Scientist: The target is the high-potential iron-sulfur protein from Rubrivivax gelatinosus: APVDEKNPQAVALGYVSDAAKADKAKYKQFVAGSHCGNCALFQGKATDAVGGCPLFAGKQVANKGWCSAWAKKA

The starting antibody Fv, numbered sequentially along each chain, is: VH: QVQLVQSGAEVKKPGASVKVSCKAFGYTFTNHLIHWVRQAPGQGLEWVGWIYPRIGFTNYAQKFQGRVTMTRDTSISTAYMELSRLRSDDTAVYYCARSDLRTQKDEIWGQGTMVTVSS VL: DIQMTQSPSSVSASVGDRVTIACRASESVNKFLNWYQQRPGKAPQLLIYAASNLDSGVPSRFSGSGSGTDFTLTINSLQPEDFATYYCQQYYGSSTTFGGGTKLEIK

Predicted complex (target, then binder):
């Protein structure tokens, strides 16, 4: 099931299903071009439309999404 | 070279709290999850929870919700697990383990910390 | 939480034997399953991740298979150092659970 953006955990992390809608005023750490698909936590292929994320138990994040926990892949 | 080093054994009375530390060496602390797993004498492995050190985000096994707190200090690459209102069946070896963010494999384990709860 | 059931709880086998250990999940965990070996008095050590991938340095006599709810760990040509307890671990979603363990005893 997809992550519900209104879920309290999603709100706390600033999760949006489209990185273009990230609250860059609140999250100054936002990196241009960052999204779930290129995040170290993304559980899927970079080309998959959705994938898993350990921060959202049993749910899928959008590849194009973003949250404040985004980390560059090593 | 990559290792997790835990604090020493603890003996506690019922009702007390214990805080176990887990210091990371040889890798970027904020790029992995830290899982806490315990093992009572003669028993199997039991997951307690994990922490994502980059942001301090935690997830606890339901059994421990309300009694466990996991924290970290990124400046010294150290994770902590505190368990409160201890009882005798909390006697166990408590392990920390580094989990890969993508695959969640626990490839590096600490040496374990024995926590004994007795009157 | 997803429950993991391991079988058998113990097995006795001879050096050179082929041993198969099973792990069943209460609901699908896709391929998000790891296998660990634990020798007495030691921390667990990873053997297999994502159901079938051998961790670095693990002997090729170990293999893993399965997906969904049914998984197996196979040890081909059992060696004396393989005496240990083996655990499966699912990591589907944010929570994780371990199987009850399988103690492997050398005859």
């Amino acid at each position: 099931a997809p992550v519900d953006e209104k879920n309290p955990q999603a709100v706390a992390l600033g999760y949006v299903s489209d990185a273009a809608k990230a609250d860059k005023a609140k999250y100054k750490q936002f990196v241009a071009g960052s999204h779930c698909g290129n995040c170290a936590l993304f559980q899927g292929k970079a080309t998959d439309a959705v994938g898993g994320c350990p921060l959202f138990a049993g749910k899928q994040v959008a590849n194009k999404g973003w949250c404040s926990a985004w980390a560059k892949k090593a | 070279q990559v290792q997790l080093v835990q604090s020493g054994a603890e003996v506690k009375k019922p009702g007390a709290s214990v805080k176990v530390s887990c210091k990371a060496f040889g890798y970027t602390f904020t790029n992995h999850l830290i899982h806490w797993v315990r093992q009572a004498p003669g028993q199997g492995l039991e997951w307690v929870g994990w922490i994502y050190p980059r942001i301090g985000f935690t997830n606890y096994a339901q059994k421990f919700q309300g009694r466990v707190t996991m924290t970290r200090d990124t400046s010294i690459s150290t994770a902590y697990m505190e368990l409160s209102r201890l009882r005798s069946d909390d006697t166990a070896v408590y392990y920390c383990a580094r989990s890969d963010l993508r695959t969640q494999k626990d490839e590096i384990w600490g040496q374990g910390t024995m926590v004994t709860v007795s009157s | 939480d997803i429950q993991m059931t391991q079988s058998p709880s113990s097995v006795s086998a001879s050096v050179g034997d082929r041993v198969t250990i099973a792990c069943r999940a209460s609901e699908s965990v896709n391929k998000f399953l790891n296998w660990y070996q634990q020798r007495p008095g030691k921390a667990p050590q990873l053997l297999i991740y994502a159901a079938s991938n051998l961790d670095s340095g693990v002997p090729s006599r170990f293999s893993g298979s399965g997906s969904g709810t049914d998984f197996t760990l196979t040890i081909n040509s059992l060696q004396p150092e393989d005496f240990a307890t083996y655990y499966c671990q699912q990591y589907y979603g944010s929570s994780t659970t371990f199987g009850g363990g399988t103690k492997l005893e050398i005859k």

Every structure and binding outcome here is a computational prediction, not a measurement.

Would you keep the light-chain Y92L candidate or drop it?

Colleague: Drop it; predicted binding suffers. Leucine replaces an aromatic ring in CDR-L3, but neither version docks reliably, so contacts can't explain the decline. The starting design remains the parent.

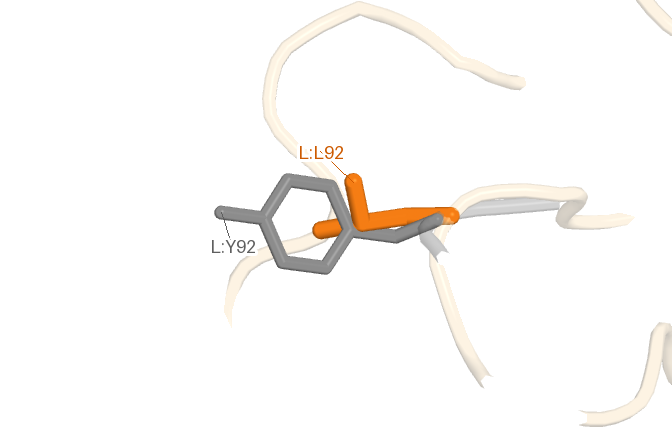
Light-chain Y92L, with the old side chain gray and the new one orange; target residues, blue in close-ups, are too distant to appear. In every panel, a dashed line is a polar contact in that particular model; the text follows the consensus of the predictions, so the two can differ.

Scientist: Will the target be bound less tightly after heavy-chain L33F?

Colleague: No, more tightly in the prediction, and this becomes the parent. The antibody now settles into a defined position, with Phe33 of CDR-H1 against target Pro54. Aromatic faces pair well with proline rings, which may supply the anchor.

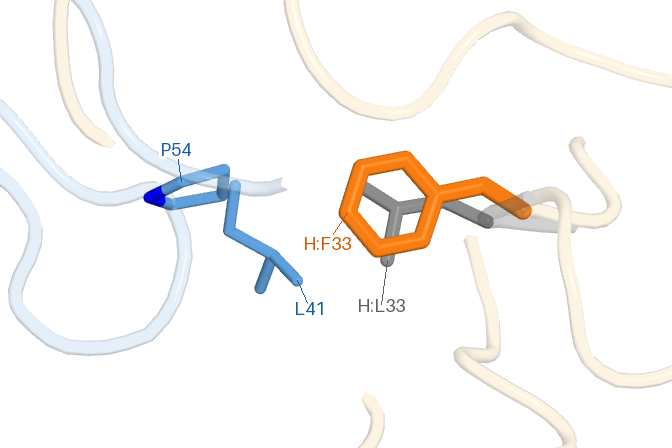
Heavy-chain L33F with target Leu41 and Pro54.

Scientist: Is binding lost with heavy-chain N31K+R102E+E107D and light-chain Y92L?

Colleague: No, a gain is predicted, and all four mutations carry forward. In CDR-H3, Arg102 lies against target Phe42 and Gln43, whereas Glu102 meets target Lys73, plausibly helped by their opposite charges. Heavy-chain Arg54 gains contact with target Ala69, including a backbone hydrogen bond. Light-chain Leu92 grazes target Gln43, where tyrosine makes no steady contact, and heavy-chain positions 31 and 107 have no lasting partner before or after. No single mutation can take the credit.

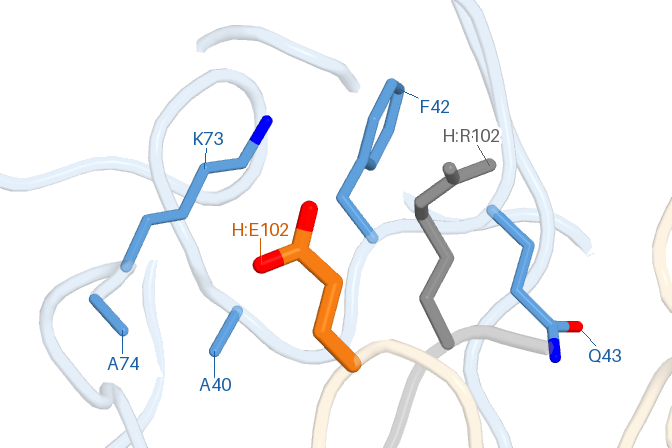
Heavy-chain R102E with target Phe42, Gln43 and Lys73.

Scientist: Does heavy-chain F57N+E102Q with light-chain F32Q+Y91N represent an improvement?

Colleague: No, a large predicted regression. In the parent, heavy-chain Phe57 rests on target Gln9 and Leu55, while light-chain Phe32 and the backbone of light-chain Tyr91 hold target Gln43. With those rings replaced and the charge beside target Lys73 removed, no dependable binding mode remains. The combined loss of aromatic surface may be too much.

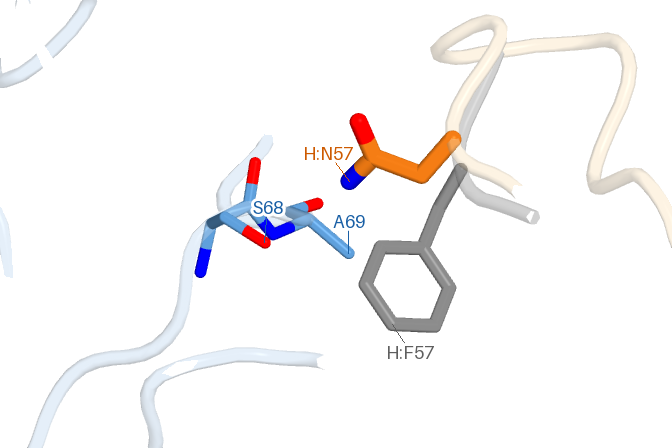
Heavy-chain F57N with target Ser68 and Ala69, the old binder overlaid on the new pose.

Scientist: Briefly, how does heavy-chain F57Q+E102I+Q104N with light-chain F32H change binding?

Colleague: It erodes modelled binding severely, and the docking becomes uncertain. In the parent, these heavy-chain positions reach target Gln9, Leu55, Lys73 and, lightly, Gln43 and Pro54, while light-chain Phe32 also meets Gln43. With so much disturbed together, the cause can't be isolated.

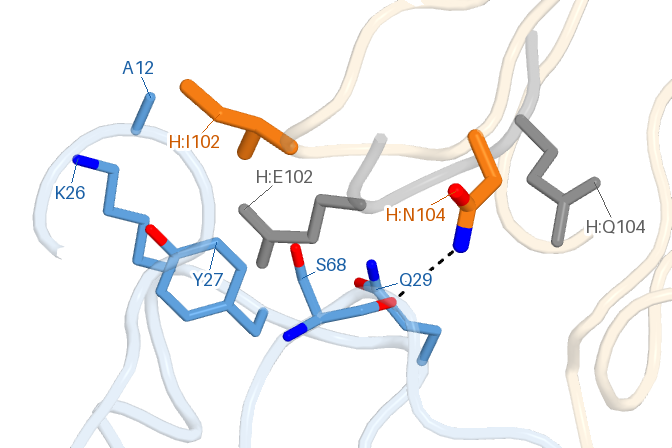
Heavy-chain E102I+Q104N with target Ala12, Lys26, Tyr27, Gln29 and Ser68, the old binder overlaid on the new pose.

Scientist: Does heavy-chain I55V+F57M+E102R with light-chain F32Y show enhanced affinity over the parent?

Colleague: No, its expected affinity is greatly diminished. Valine shortens heavy-chain Ile55, which skims target Leu13, Leu55 and Ala69, and methionine replaces the ring on target Gln9 and Leu55. Arginine reverses the charge near target Lys73, and tyrosine adds a hydroxyl to the ring beside target Gln43. No convincing complex emerges, and any of these could contribute.

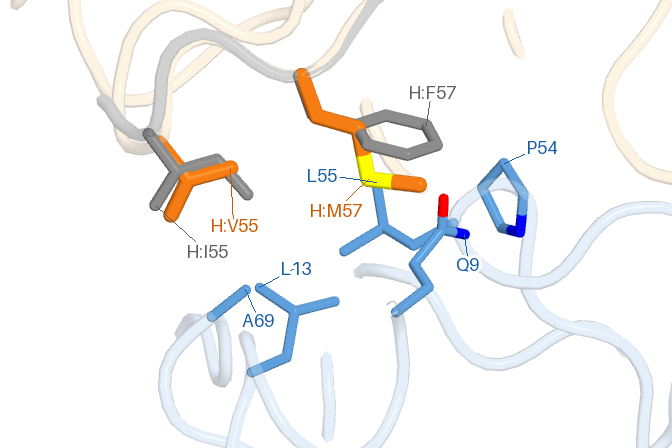
Heavy-chain I55V+F57M with target Gln9, Leu13, Leu55 and Ala69.

Scientist: Would you keep or drop heavy-chain F57L?

Colleague: Either way; predicted binding hardly shifts, so the parent stays. Leucine at this CDR-H2 position covers target Gln9 and Leu55 as phenylalanine does, and heavy-chain Phe33 now reaches Leu55 too. Apparently the site doesn't require an aromatic ring.

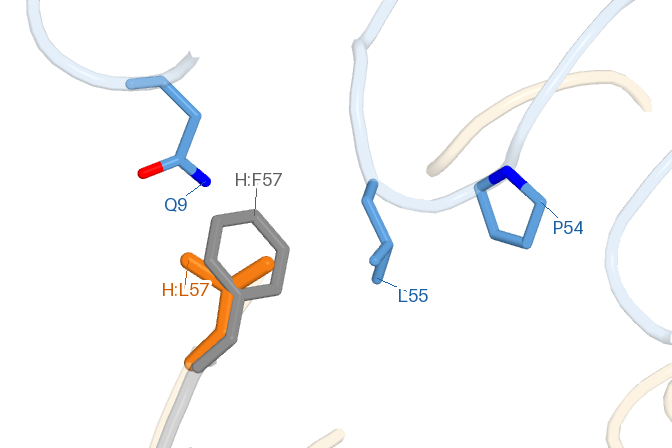
Heavy-chain F57L with target Gln9, Pro54 and Leu55.

Scientist: Will the target be held less tightly after heavy-chain I55V+F57M+E102R with light-chain K31D?

Colleague: Yes, less tightly, as modelled. On the heavy chain, Met57 preserves the contacts with target Gln9 and Leu55, Val55 retains only a faint touch on target Ala69, and Arg102 leaves target Lys73 for Phe42. Light-chain position 31 has no steady partner either way.

Heavy-chain Phe33 and Tyr52 pick up target Leu55, but Phe33 loses target Leu41. Hydrogen bonds also disappear between heavy-chain Arg54 and the target Ser68 backbone, and between the light-chain Tyr91 backbone and target Gln43. Those losses probably outweigh the added packing.

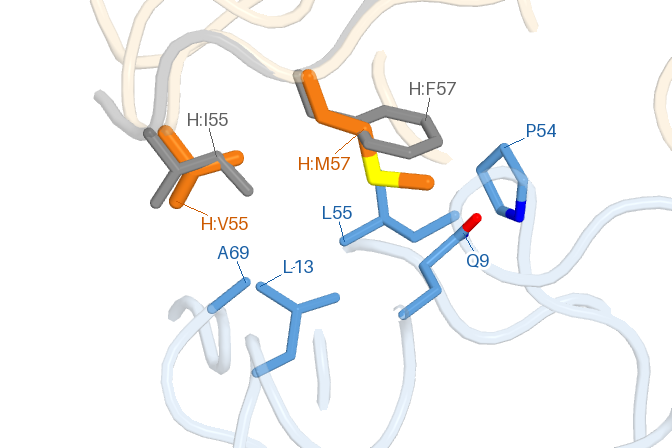
Heavy-chain I55V+F57M beside target Gln9, Leu13, Pro54, Leu55 and Ala69.

Scientist: Is binding lost with heavy-chain Q104L?

Colleague: Yes, predicted binding declines sharply. Gln104 in CDR-H3 only brushes target Gln43 and Pro54, yet with leucine the antibody finds no reliable position. Such slight contacts don't explain the effect. Perhaps the polar amide supports the loop's shape, or branched leucine fits poorly.

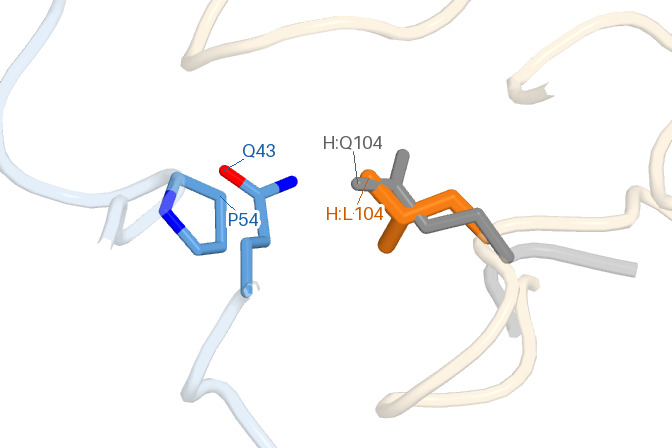
Heavy-chain Q104L with target Gln43 and Pro54.

Scientist: Is heavy-chain F33A an improvement?

Colleague: No, a major regression in computed binding. The parent's Phe33 spans target Leu41 and Pro54, and with alanine the docking is no longer well defined. A methyl group presumably can't cover that hydrophobic patch. The starting design, with leucine here, also docks uncertainly, so the broad ring seems to matter.

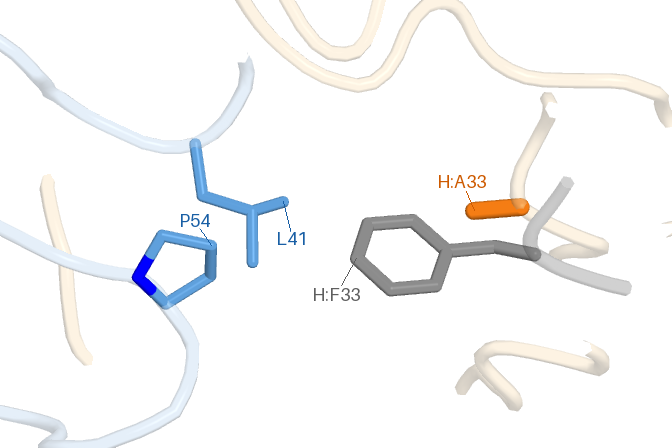
Heavy-chain F33A with target Leu41 and Pro54.

Scientist: What does light-chain S94M do to binding?

Colleague: It erodes predicted binding. Ser94 in CDR-L3 sits against target Pro54 and Ala57. Methionine instead reaches target Gln9, Leu55 and Phe56 and forms a backbone-to-backbone hydrogen bond with Pro54, but the antibody shifts.

Heavy-chain Phe33, Tyr52 and Arg54 gain target Leu55, Ala69 and Ala71, respectively. Meanwhile heavy-chain Trp50 leaves target Pro54, and Arg54 loses its bond to the target Ser68 backbone and its packing against Ala69. The longer side chain seems to gain contacts at the expense of the overall fit.

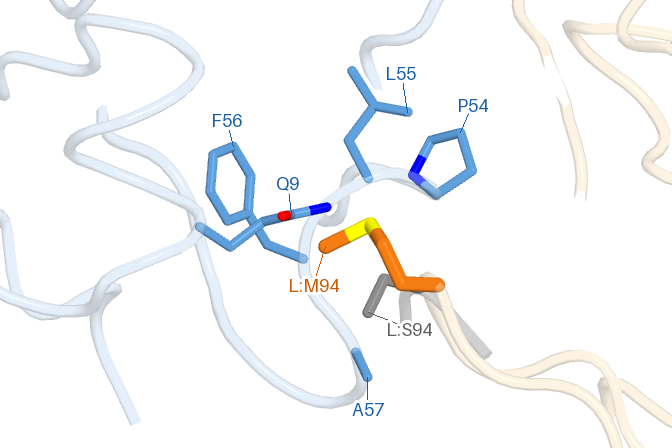
Light-chain S94M with target Gln9, Pro54, Leu55, Phe56 and Ala57, the old binder overlaid on the new pose.

Scientist: Does light-chain G93F enhance affinity over the parent?

Colleague: No, modelled affinity is much diminished. The backbone of Gly93 in CDR-L3 hydrogen-bonds to target Gln43, and with phenylalanine no trustworthy arrangement appears. Glycine allows close approach and unusual backbone angles, and a bulky residue could prevent either.

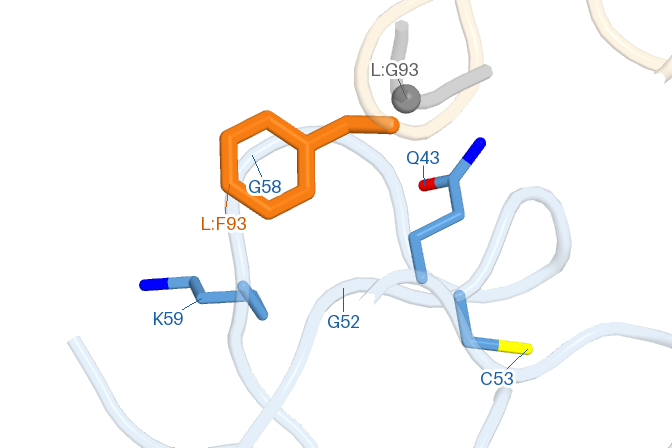
Light-chain G93F with target Gln43, Gly52, Cys53, Gly58 and Lys59.

Scientist: And heavy-chain E102W: keep it or drop it?

Colleague: Drop it; binding is expected to suffer. Glutamate rests against target Lys73, whereas tryptophan only skims target Ala40, Phe42 and Lys73. Target Gln43 also loses its contact with light-chain Phe32 and its hydrogen bonds to the light-chain Tyr91 and Gly93 backbones. Besides removing a favorable charge, the large ring may push the light chain off its partner.

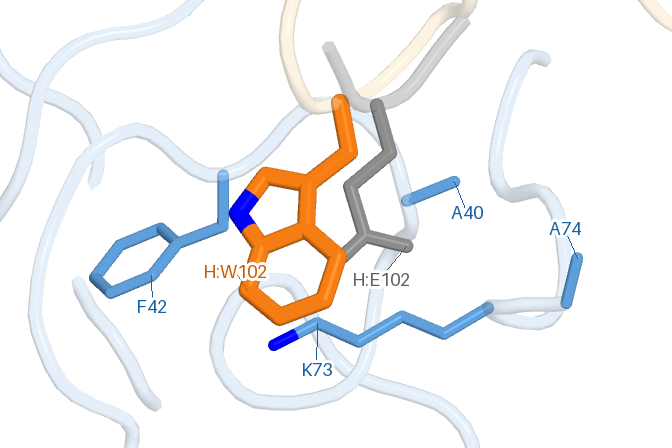
Heavy-chain E102W with target Ala40, Phe42, Lys73 and Ala74.

Scientist: Will binding be less tight after heavy-chain K31N+E102R+T103S with light-chain V29I?

Colleague: Yes, less tight by prediction. Of these positions, only heavy-chain 102 steadily contacts the target, exchanging Lys73 for a hydrogen bond from its own backbone to target Gln43. The antibody moves, bringing heavy-chain Tyr52, Arg54 and Ile55 against target Leu41, Ala71 and Ala69, respectively. However, heavy-chain Phe33 loses Leu41, and Arg54 loses its bonds to the target Ser68 and Ala69 backbones. Every candidate restoring Arg102 falls behind, which suggests glutamate suits the site better, though that reversal never comes alone.

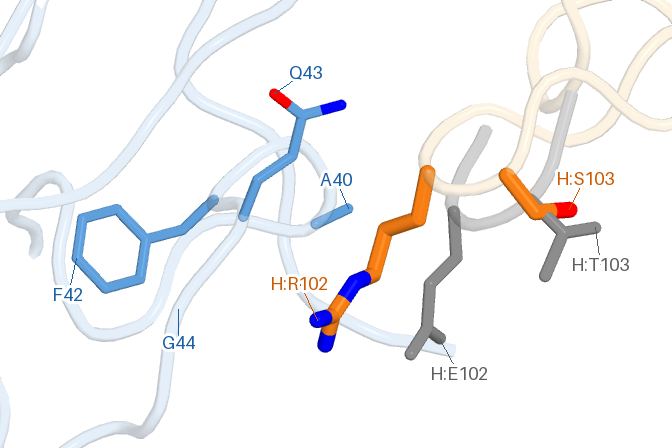
Heavy-chain E102R+T103S with target Ala40, Phe42, Gln43 and Gly44, the old binder overlaid on the new pose.

Scientist: Is binding lost with heavy-chain F57Y?

Colleague: Yes, computed binding declines. Tyrosine keeps the packing on target Gln9 and Leu55, hydrogen-bonds to Gln9 and reaches target Leu13. Heavy-chain Tyr52 and Ile55 also settle against target Ala69, with Tyr52 bonding to its backbone. But heavy-chain Phe33 and Trp50 both lose target Pro54, and light-chain Phe32 loses target Gln43. Accommodating the hydroxyl apparently costs more valuable contacts than it adds.

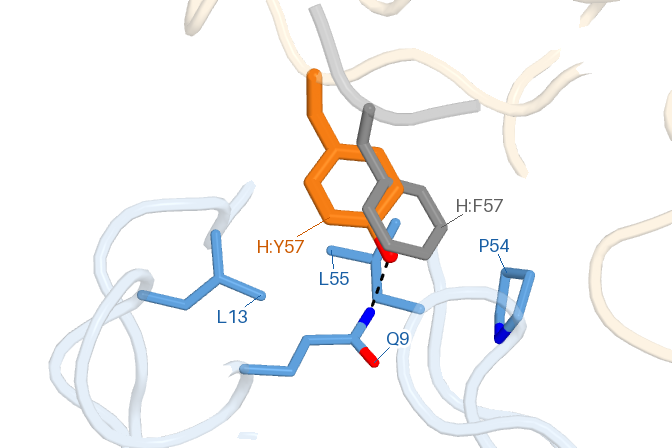
Heavy-chain F57Y with target Gln9, Leu13, Pro54 and Leu55.

Scientist: Does heavy-chain F57Q represent an improvement?

Colleague: Yes, a predicted improvement, and it is kept. Phenylalanine simply lies against target Gln9 and Leu55. Glutamine still rests on Leu55, while hydrogen-bonding to its backbone and to Gln9. A slim, flexible amide probably satisfies these polar groups without the disruption seen with tyrosine. Its earlier poor showing alongside heavy-chain E102I+Q104N and light-chain F32H therefore likely reflects those companions or the combination.

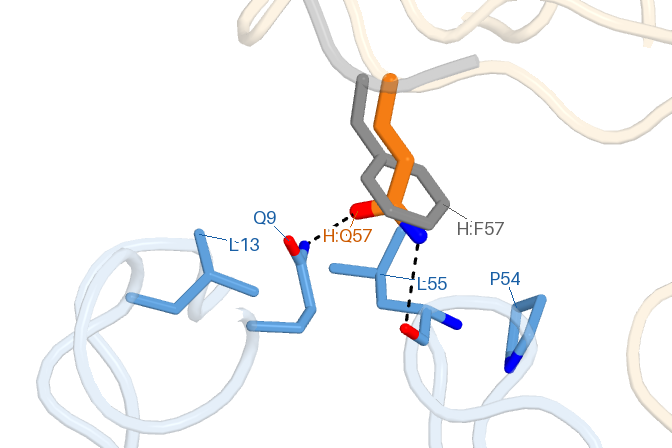
Heavy-chain F57Q with target Gln9, Leu13, Pro54 and Leu55.

Scientist: Which design is best overall?

Colleague: That one, carrying heavy-chain N31K+L33F+F57Q+R102E+E107D and light-chain Y92L. It is predicted to bind far better than the start, with moderate confidence in its interface. Its sequence is: VH: QVQLVQSGAEVKKPGASVKVSCKAFGYTFTKHFIHWVRQAPGQGLEWVGWIYPRIGQTNYAQKFQGRVTMTRDTSISTAYMELSRLRSDDTAVYYCARSDLETQKDDIWGQGTMVTVSS VL: DIQMTQSPSSVSASVGDRVTIACRASESVNKFLNWYQQRPGKAPQLLIYAASNLDSGVPSRFSGSGSGTDFTLTINSLQPEDFATYYCQQYLGSSTTFGGGTKLEIK

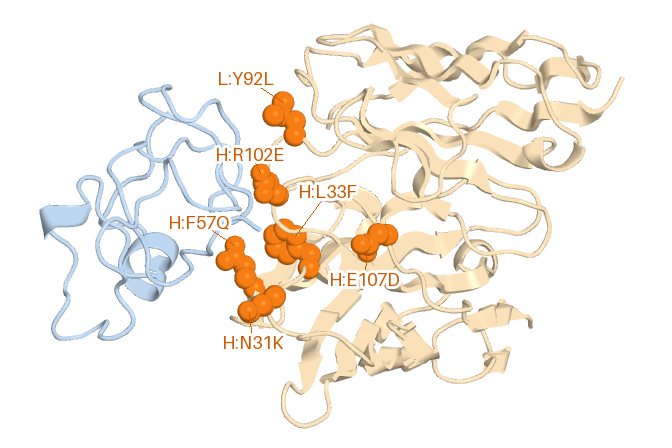
The whole final complex, with the target pale blue, the binder pale orange and side chains that differ from the start as orange spheres.

Scientist: What does this target want from a binder?

Colleague: The predictions favor hydrophobic packing on its loops, supported by well-placed hydrogen bonds. On the heavy chain, the clearest preferences are an aromatic ring at 33, over target Leu41 and Pro54, and glutamine at 57, bonding to target Gln9 and the Leu55 backbone. An acidic residue at 102 also appears to suit target Lys73.

Heavy-chain Trp50, Ile55 and Leu101 add nonpolar surface against target Pro54, Leu55 and the Ala40–Leu41 pair, respectively, while heavy-chain Arg54 bonds to the backbone of target Ser68, Ala69 and Trp70. None of these binder residues is mutated alone, so their value is inferred from contacts.

On the light chain, the predictions favor holding target Gln43 with the Phe32 ring and the Tyr91 and Gly93 backbones. They also favor a small, polar Ser94, which bonds to the backbone of target Pro54 and Ala57 in the final design.

They argue against bulk at light-chain 93 and 94 and, on the heavy chain, against alanine at 33, tyrosine at 57, tryptophan at 102 and leucine at 104. New contacts tend not to improve modelled binding when they loosen the hold on target Pro54 or Gln43.